Variants of a minibinder against a bacterial ankyrin

The target is a bacterial ankyrin: MGIIWEGITDGSVLNENARSLRHRLADATKSYDWAAVLTVLRDHRDLVNTTRPGGASFFAPLHQAAHGDAPASVCEELVQLGAWRMLETARGERPIDIAERCGHRRARDILRPTLARRVPAGILLVIQSHFHDVIRGRAERLVGQAGLRLPPLAPLLEMPQETEPVWFAIPGMYGGFSYHLRRDGVDATLVAESWCRVVGGSGQRHEITSAGARLVDEGFV

The starting binder is: MSLKKLNPLQQLRKILEMIEKSGFDVDFEKLLKDFSEDNGIDPNSEEYKKLREIVDEFSERAKKAQ

Structure prediction before any mutation:
């Protein structure tokens, strides 16, 4: 698995060690202790886009770096570890938006998104809506019980096309969703594979465009 | 397309590895019970004993990860 969309807001879905680690990371980023932040993230790369459990602002490490005027080298390493420049906080701000609002300029070039794909924003939002419908169709009760933030698709635009699919695990599903934008296609199509249940053979693959979602394969492990 | 079917031991290990990576708080006894029921595995069987060994392995690893 490549990069993870975590989406966790309710810390009670995490075991004590996982919850504590995320709070330690959040504490380090809030205090702008970049050496500590990078030490944690080099060991736990999957946390690079996580937010504080129970928090309402949805600041990930790169948002805090933008807010704290972190050195460009810190921002560069965060991006190399998988931090998304297109990820938005609860207020709808990307890291570069925060830096501009705060008057911080030294990491501006690193924080500026470099897009590997061009998909009109309106089209991508429709695809995102259809994808979220597919997720709810398989796991509505579990998503609701866990209070999960469903995956934003904007970060896919900055990811290199050869990058592995993003993983979104759902508590209680014993599985989740693996998703990516189809490579080399002329049309914007999201490919989403999902597994639900403790029993093998629950795999489903959907192809999702602005026109809707199609179940194109199922029954695999 | 070649479909590769996993036996119950392989499936359970894959599920437990995913849980371990996610950091989710999991009731391991309930997982074993639900998994065994979904797969029709008799709690008195040799296969069930092997499933329990795998669950116990991951439960112990979760404690050590403290």
């Amino acid at each position: 698995m490549g990069i993870i969309w975590e989406g966790i807001t309710d810390g009670s879905v995490l075991n004590e060690n996982a919850r504590s680690l995320r709070h330690r990371l959040a504490d380090a980023t809030k205090s702008y202790d970049w050496a500590a932040v990078l030490t944690v993230l080099r060991d736990h790369r999957d946390l690079v886009n996580t937010t504080r459990p129970g928090g309402a602002s949805f600041f990930a490490p790169l948002h805090q770096a933008a807010h704290g005027d972190a050195p460009a080298s810190v921002c560069e390493e965060l991006v190399q570890l998988g931090a998304w420049r297109m990820l938005e906080t609860a207020r709808g701000e990307r890291p570069i938006d925060i830096a501009e609002r705060c008057g911080h300029r030294r990491a501006r070039d690193i924080l500026r998104p470099t897009l590997a794909r061009r998909v009109p924003a309106g089209i991508l939002l429709v695809i995102q809506s259809h994808f979220h419908d597919v997720i709810r169709g398989r796991a509505e009760r579990l998503v609701g019980q866990a209070g999960l933030r469903l995956p934003p698709l904007a970060p896919l635009l900055e990811m290199p096309q050869e990058t592995e699919p993003v993983w979104f695990a759902i508590p209680g599903m014993y599985g989740g969703f693996s998703y990516h934008l189809r490579r080399d296609g002329v049309d914007a199509t999201l490919v989403a594979e999902s597994w639900c249940r403790v029993v093998g053979g629950s795999g489903q693959r959907h192809e999702i465009t602005s026109a809707g979602a199609r179940l194109v394969d199922e029954g695999f492990v | 397309m070649s479909l590769k079917k996993l036996n119950p031991l392989q499936q359970l290990r894959k599920i437990l590895e995913m849980i371990e990576k996610s950091g989710f708080d999991v009731d391991f006894e309930k997982l074993l019970k639900d998994f065994s029921e979904d797969n029709g595995i008799d709690p008195n069987s040799e296969e069930y004993k092997k499933l329990r060994e795998i669950v116990d392995e991951f439960s112990e690893r979760a404690k050590k990860a403290q």

All structures and binding outcomes here are computed predictions rather than measurements.

The F24N and F35I variant is predicted to engage the target far less strongly than the starting binder, which remains the parent sequence. In the parent, binder loop residue F24 rests against target A169, I170 and P171, while F35 in the second helix lies against target V198. The variant cannot be placed reliably. Losing aromatic cover over nonpolar surface is a plausible cause, but the two swaps cannot be separated.

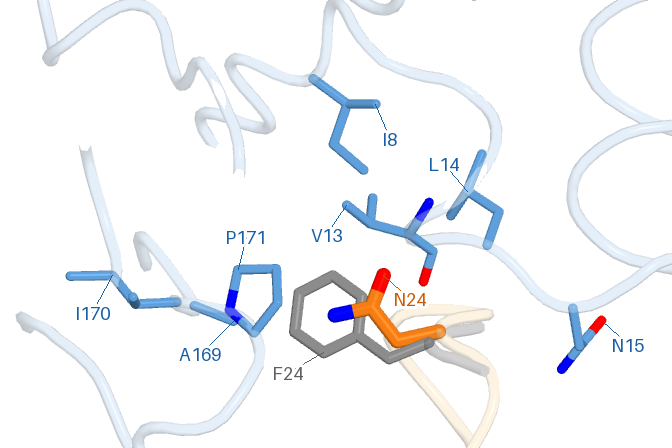
F24N laid onto the parent's pose near target A169, I170 and P171, with the old side chain gray, the new one orange and target residues blue. The close-ups each come from a single predicted structure, whose polar contacts are dashed; a bond that most other predictions lack is treated as absent in the text.

Checked in silico, F35Y with Q66S looks like a wash, and the parent sequence stays. The ring at binder position 35 shifts from target V198 to V199, which binder N39 now also meets. The binder's last residue only grazes the target either way. Trading one valine contact for another probably changes little.

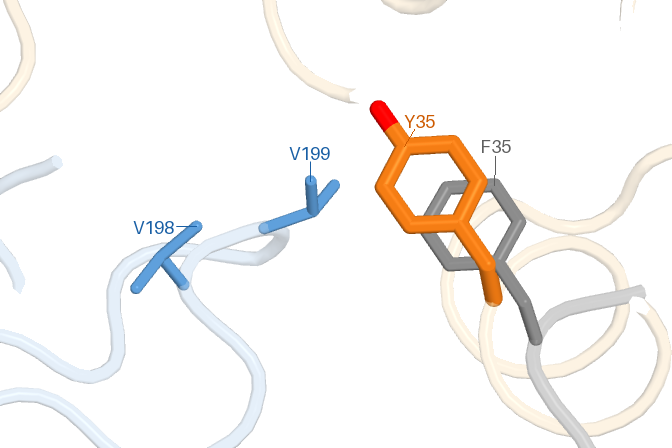
F35Y beside target V198 and V199.

With G23W, predicted binding comes out weaker than for the parent sequence, and the swap is dropped. Binder G23, in the loop after the first helix, hydrogen bonds through its backbone to target N15. The variant has no dependable pose, so crowding of this close backbone approach by the large indole is only an inference.

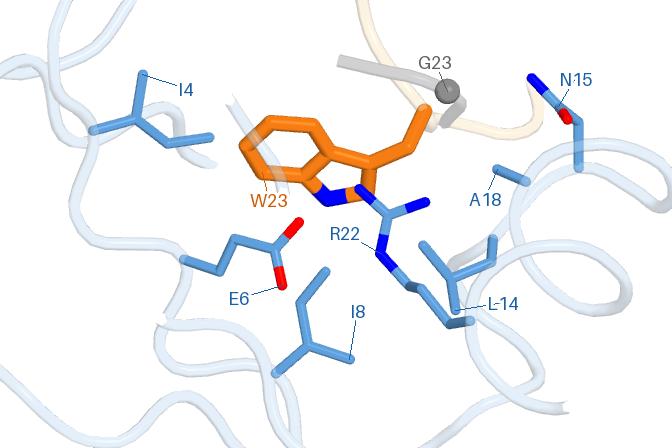
G23W near target L14, N15, A18 and R22.

Computed scoring places K14V about level with the parent sequence, and it is not kept. Neither lysine nor valine at this site in the binder's first helix holds a steady contact with the target, which fits the indifference to losing the charge.

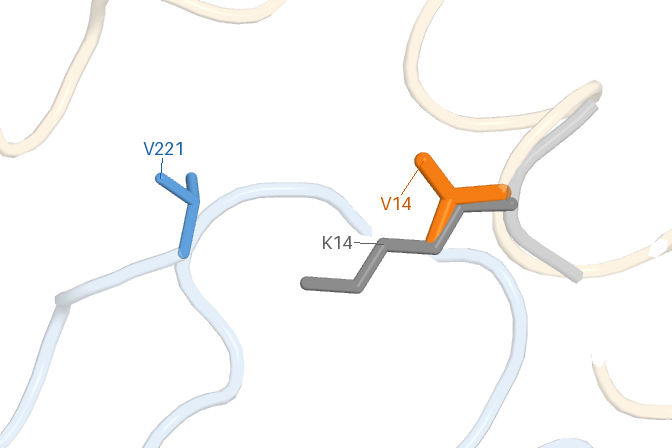
K14V with target V221.

Against the parent sequence, F24L with N39V is predicted to make a poorer binder, so both are dropped. Binder F24 loses the ring that covers target A169, I170 and P171, whereas N39 in the second helix only brushes target V198 to begin with. Leucine may be an inadequate stand-in for the ring, though the second swap and an uncertain pose leave that open.

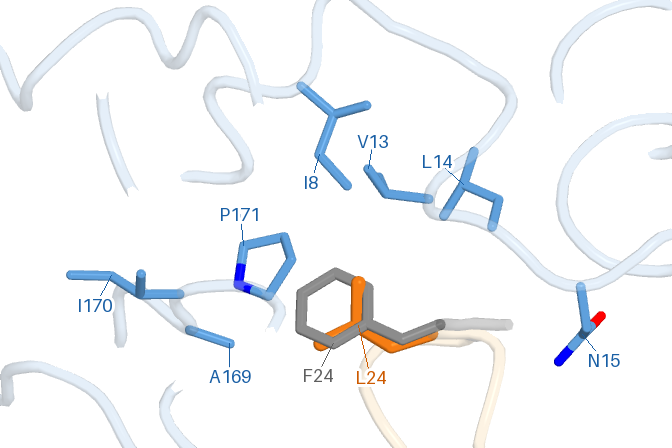
F24L near target A169, I170 and P171.

The D34G variant is predicted to engage the target far less strongly than the parent sequence and is discarded. Binder D34 makes only glancing contact with target V198, and the variant has no reliable placement, so the contacts do not explain the drop. Glycine, a poor helix former, may destabilize the binder's second helix.

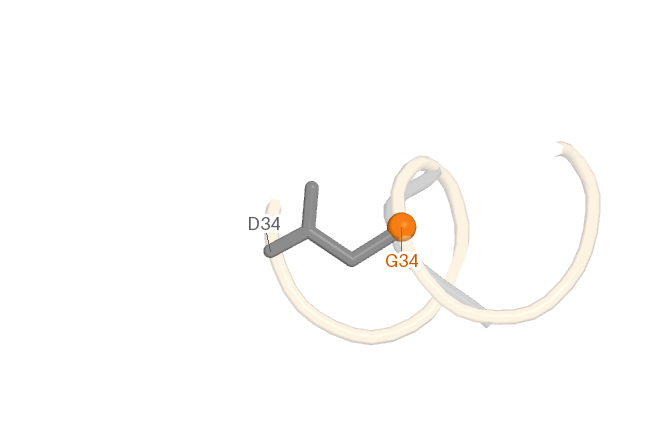
D34G laid onto the parent's pose, with no target residue close enough to draw.

Checked in silico, S22H looks like a large upgrade. At the end of the binder's first helix, serine scarcely reaches target L14 and R22. Histidine hydrogen bonds to target W167 and sits against A169, although binder F24 loses contact with target I170. A ring that offers both packing surface and a polar partner for the tryptophan seems to suit this site. The variant becomes the parent sequence.

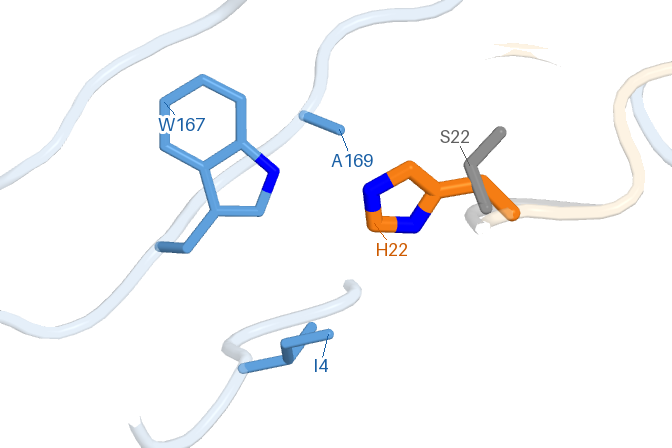
S22H among target I4, W167 and A169.

With G23Q, predicted binding comes out about equal to the parent sequence, so glycine stays. Glutamine preserves the backbone-to-backbone hydrogen bond with target N15 and adds contact with target A18. Meanwhile binder F24 loses target A169, and binder D25 loses target N15. The gain and losses may cancel, and the site appears able to hold a flexible side chain.

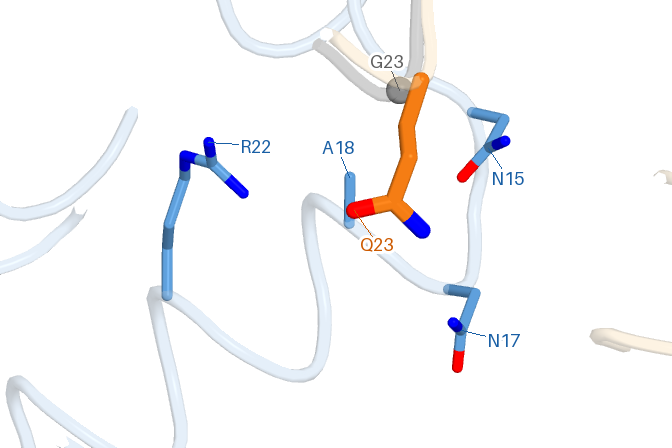
G23Q near target N15, N17, A18 and R22.

Computed scoring puts I15E about level with the parent sequence, which is retained. Binder I15, in the first helix, lies against target Y174 and R197. Glutamate still touches Y174, forms a salt bridge with R197 and hydrogen bonds to the backbone of target V198, with some added packing elsewhere. The cost of stripping water from a carboxylate may offset these gains.

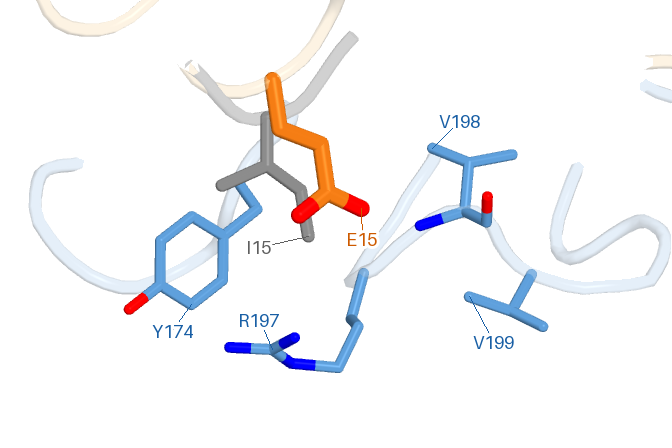
I15E with target Y174, R197, V198 and V199.

Against the parent sequence, M1R is predicted to leave binding essentially unchanged, and it is not carried forward. The binder's M1 only skims target E218 and G219, and arginine finds no lasting partner. In this parent there seems to be little to lose at that position.

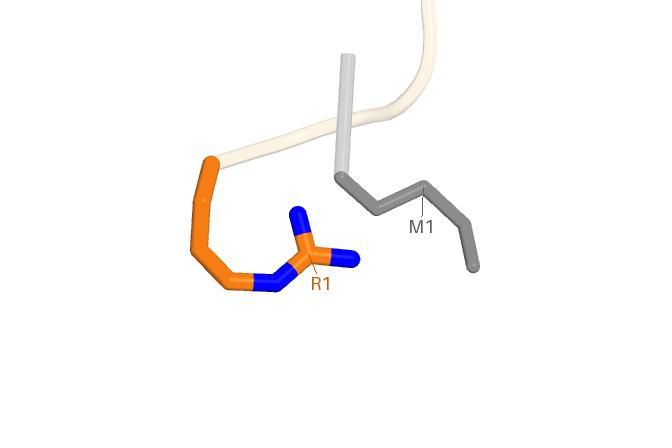
M1R with the old binder laid onto the new pose and no target residue close enough to draw.

The K5G and K21R variant is predicted to engage the target more strongly than the parent sequence, and replaces it. In the binder's first helix, K21 touches target M1 and forms a salt bridge with target D46. Arginine keeps both, packs against D46 and hydrogen bonds to the backbone of target G2, as its broad guanidinium group allows. Binder position 5 remains marginal to target V221, but binder M1 now meets target W167 and W195, and binder L3 settles against W195. Glycine may free the N-terminal loop to lie there, though neither swap is tested alone.

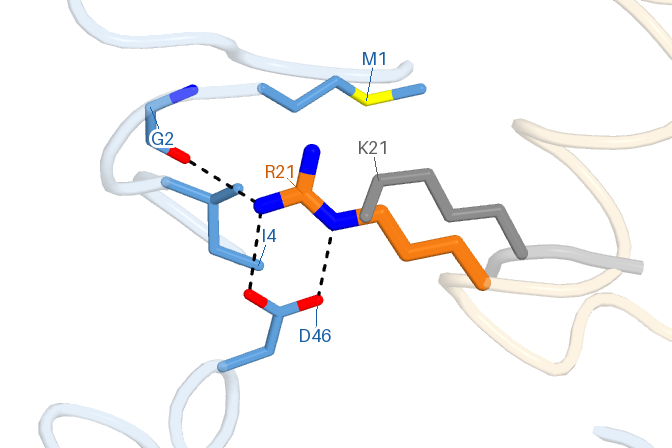
K21R beside target M1, G2, I4 and D46.

Checked in silico, K4W with R21K looks like a large downgrade and is dropped. Tryptophan at binder position 4 keeps contact with target W195, trades F220 for V221 and removes a positive charge near target R205. Lysine at binder position 21 retains the salt bridge to target D46 but loses the bond to target G2. Binder M1 and M18 also come away from target W167, and binder L3 from target R197. A displaced N-terminal loop, the lost arginine or both could be responsible.

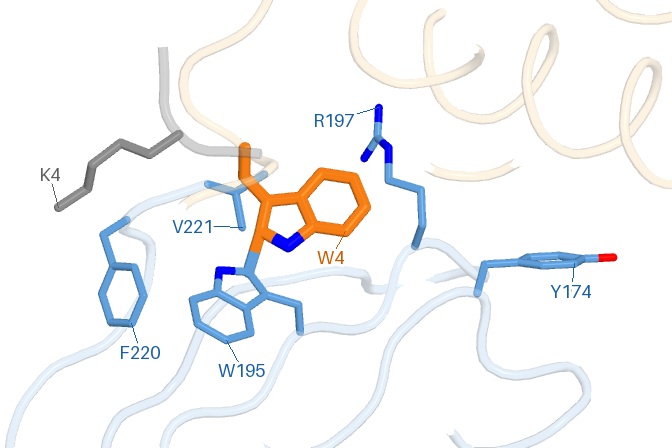
K4W near target W195, F220 and V221, with the old binder laid onto the new pose.

With D25Y and N39L, predicted binding comes out stronger, and both swaps enter the parent sequence. Binder loop position 25 keeps its backbone hydrogen bond with target V13 while giving up packing against L14 and N15. At binder position 39, leucine replaces a hydrogen bond to target R197 with packing, and binder F35 and D38 also close against that arginine. Binder F24 gains target I8. Better enclosure of the long R197 side chain may help, but the credit belongs to the pair.

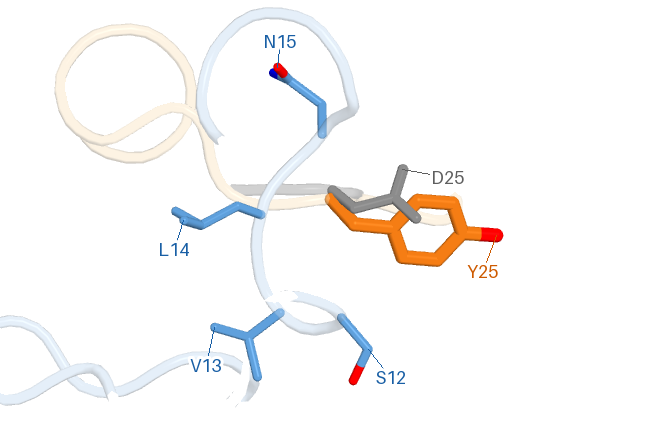
D25Y alongside target S12, V13, L14 and N15.

Computed scoring places M1S with L3A below the parent sequence, so neither is kept. In the parent, binder M1 lies against target W167 and makes backbone hydrogen bonds to S178 and W195, while binder L3 leans on target W195. Neither smaller residue holds a steady contact, and binder S2 and K4 lose W195 too. Larger nonpolar side chains probably help hold this loop on the tryptophans, a role M1 did not have when M1R was tried.

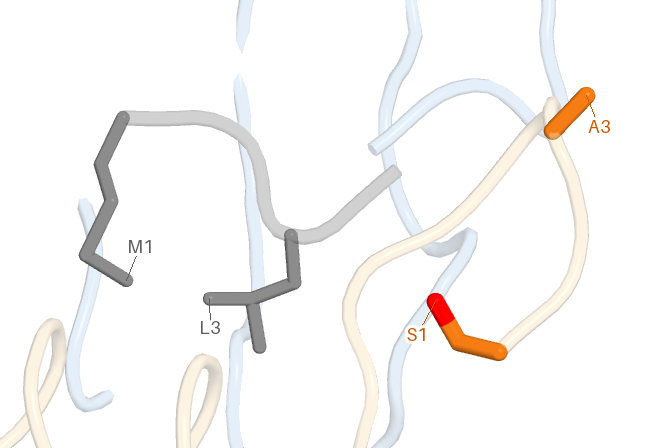
M1S and L3A with the old binder laid onto the new pose and no target residue close enough to draw.

Against the parent sequence, H22Y with F24W is predicted to make a far poorer binder and is set aside. Tyrosine at binder position 22 keeps the packing with target I4, W167 and A169 but loses the hydrogen bond to W167. Tryptophan at binder position 24 exchanges target I8 for I170. Farther off, hydrogen bonds from binder M1 to target S178 and from binder D34 to target Y174 disappear. The larger rings may together shift the binder out of its fit.

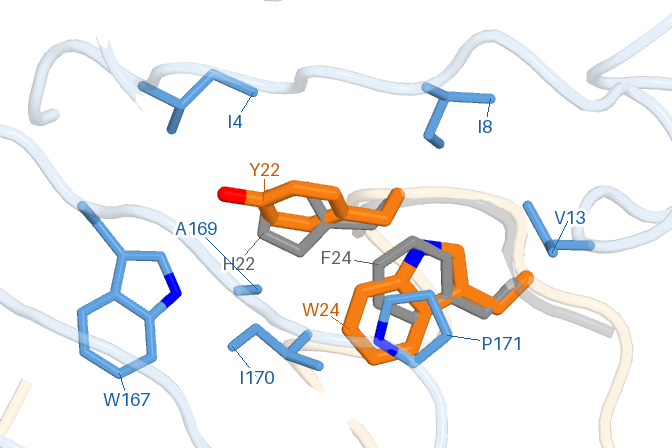
H22Y and F24W among target I4, I8, W167, A169, I170 and P171.

The R21M and F24V variant is predicted to engage the target far less strongly, and the parent sequence stands. Methionine cannot reproduce binder R21's salt bridge with target D46 or its bond to target G2, and valine lacks the reach of binder F24 across target I8, A169 and P171. Either loss could matter, and the modelled pose is too uncertain to say more.

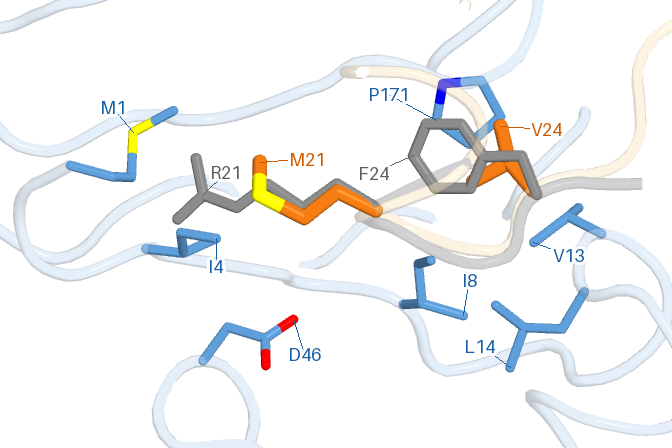
F24V and R21M near target M1, I8, D46 and P171.

Checked in silico, L3F with Q11E looks like a large downgrade and is not kept. In the binder's first helix, Q11E turns a hydrogen bond with target R197 into a salt bridge, but binder K14 now also sits near that positive charge. Phenylalanine at binder position 3 loses leucine's contact with target W195, and binder M1 lets go of target W167, S178 and W195. Release of the N-terminal loop may outweigh the new salt bridge, though neither swap is isolated.

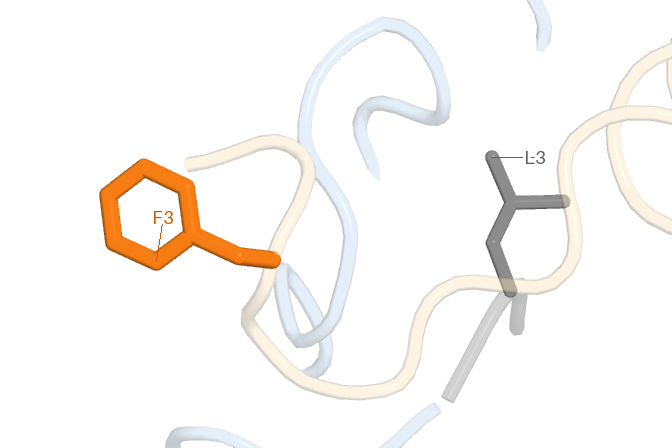
L3F with the old binder laid onto the new pose and no target residue close enough to draw.

With G23Q and F24T, predicted binding comes out far weaker than for the parent sequence, and both are dropped. No trustworthy pose emerges. Because G23Q alone is about neutral in an earlier parent, suspicion falls mainly on the small, polar threonine, which is unlikely to cover target I8, A169 and P171 as binder F24 does.

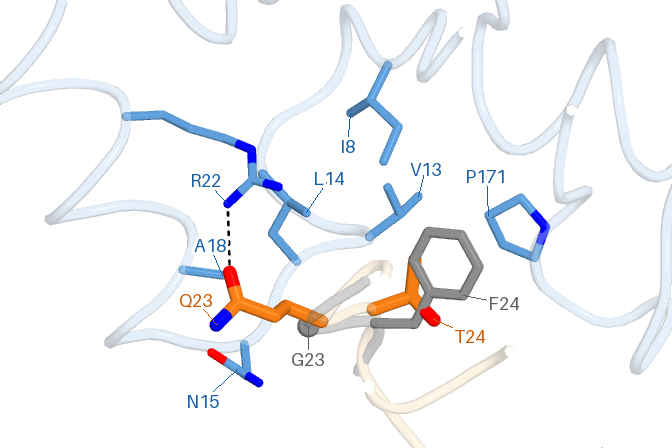
F24T and G23Q near target I8, N15, A18 and P171.

The best-ranked variant of the series carries K5G, K21R, S22H, D25Y and N39L. It is predicted to bind far better than the starting binder, and its interface is modelled with confidence.

Its sequence is: MSLKGLNPLQQLRKILEMIERHGFYVDFEKLLKDFSEDLGIDPNSEEYKKLREIVDEFSERAKKAQ

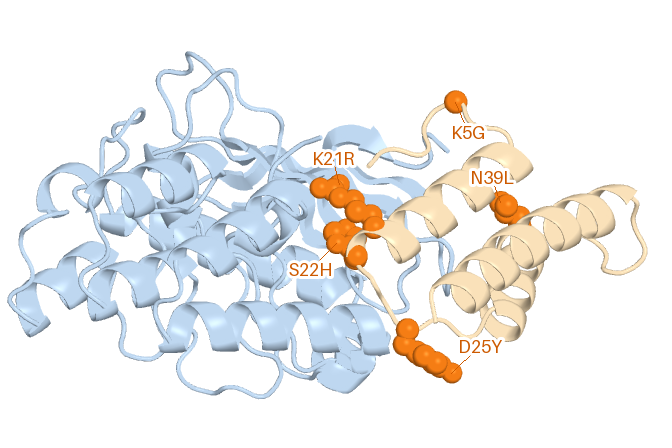
The whole final complex, with the target pale blue, the binder pale orange and side chains that differ from the start as orange spheres.

The predictions favor a binder anchored by the end of its first helix and the following loop. Histidine at position 22 has the clearest support, as it improves predicted binding on its own and both packs against and hydrogen bonds to target W167. Paired swaps point to arginine at 21, reaching target D46 and G2, and phenylalanine at 24, covering target I8, A169 and P171. Every variant that replaces F24 fares worse, though each carries another swap. Binder positions 23 and 25 bond through their backbones to target N15 and V13, with glycine or glutamine tolerated at 23.

Around that anchor, the models favor binder M1 and L3 against target W167 and W195, in a loop that carries glycine at 5. Nonpolar binder residues I15, M18 and L31 gather on target Y174, although position 15 also accepts glutamate. Binder D34 hydrogen bonds to that tyrosine, and binder F35, D38 and L39 surround target R197 with nonpolar surface and a complementary charge. The predictions argue against tryptophan at 23 and glycine at 34 and, less directly, against larger rings at 22 and 24 or small or aromatic replacements in the docked stretch from M1 to K4. An added salt bridge to target R197, from binder position 11 or 15, brings no predicted gain in the variants tried.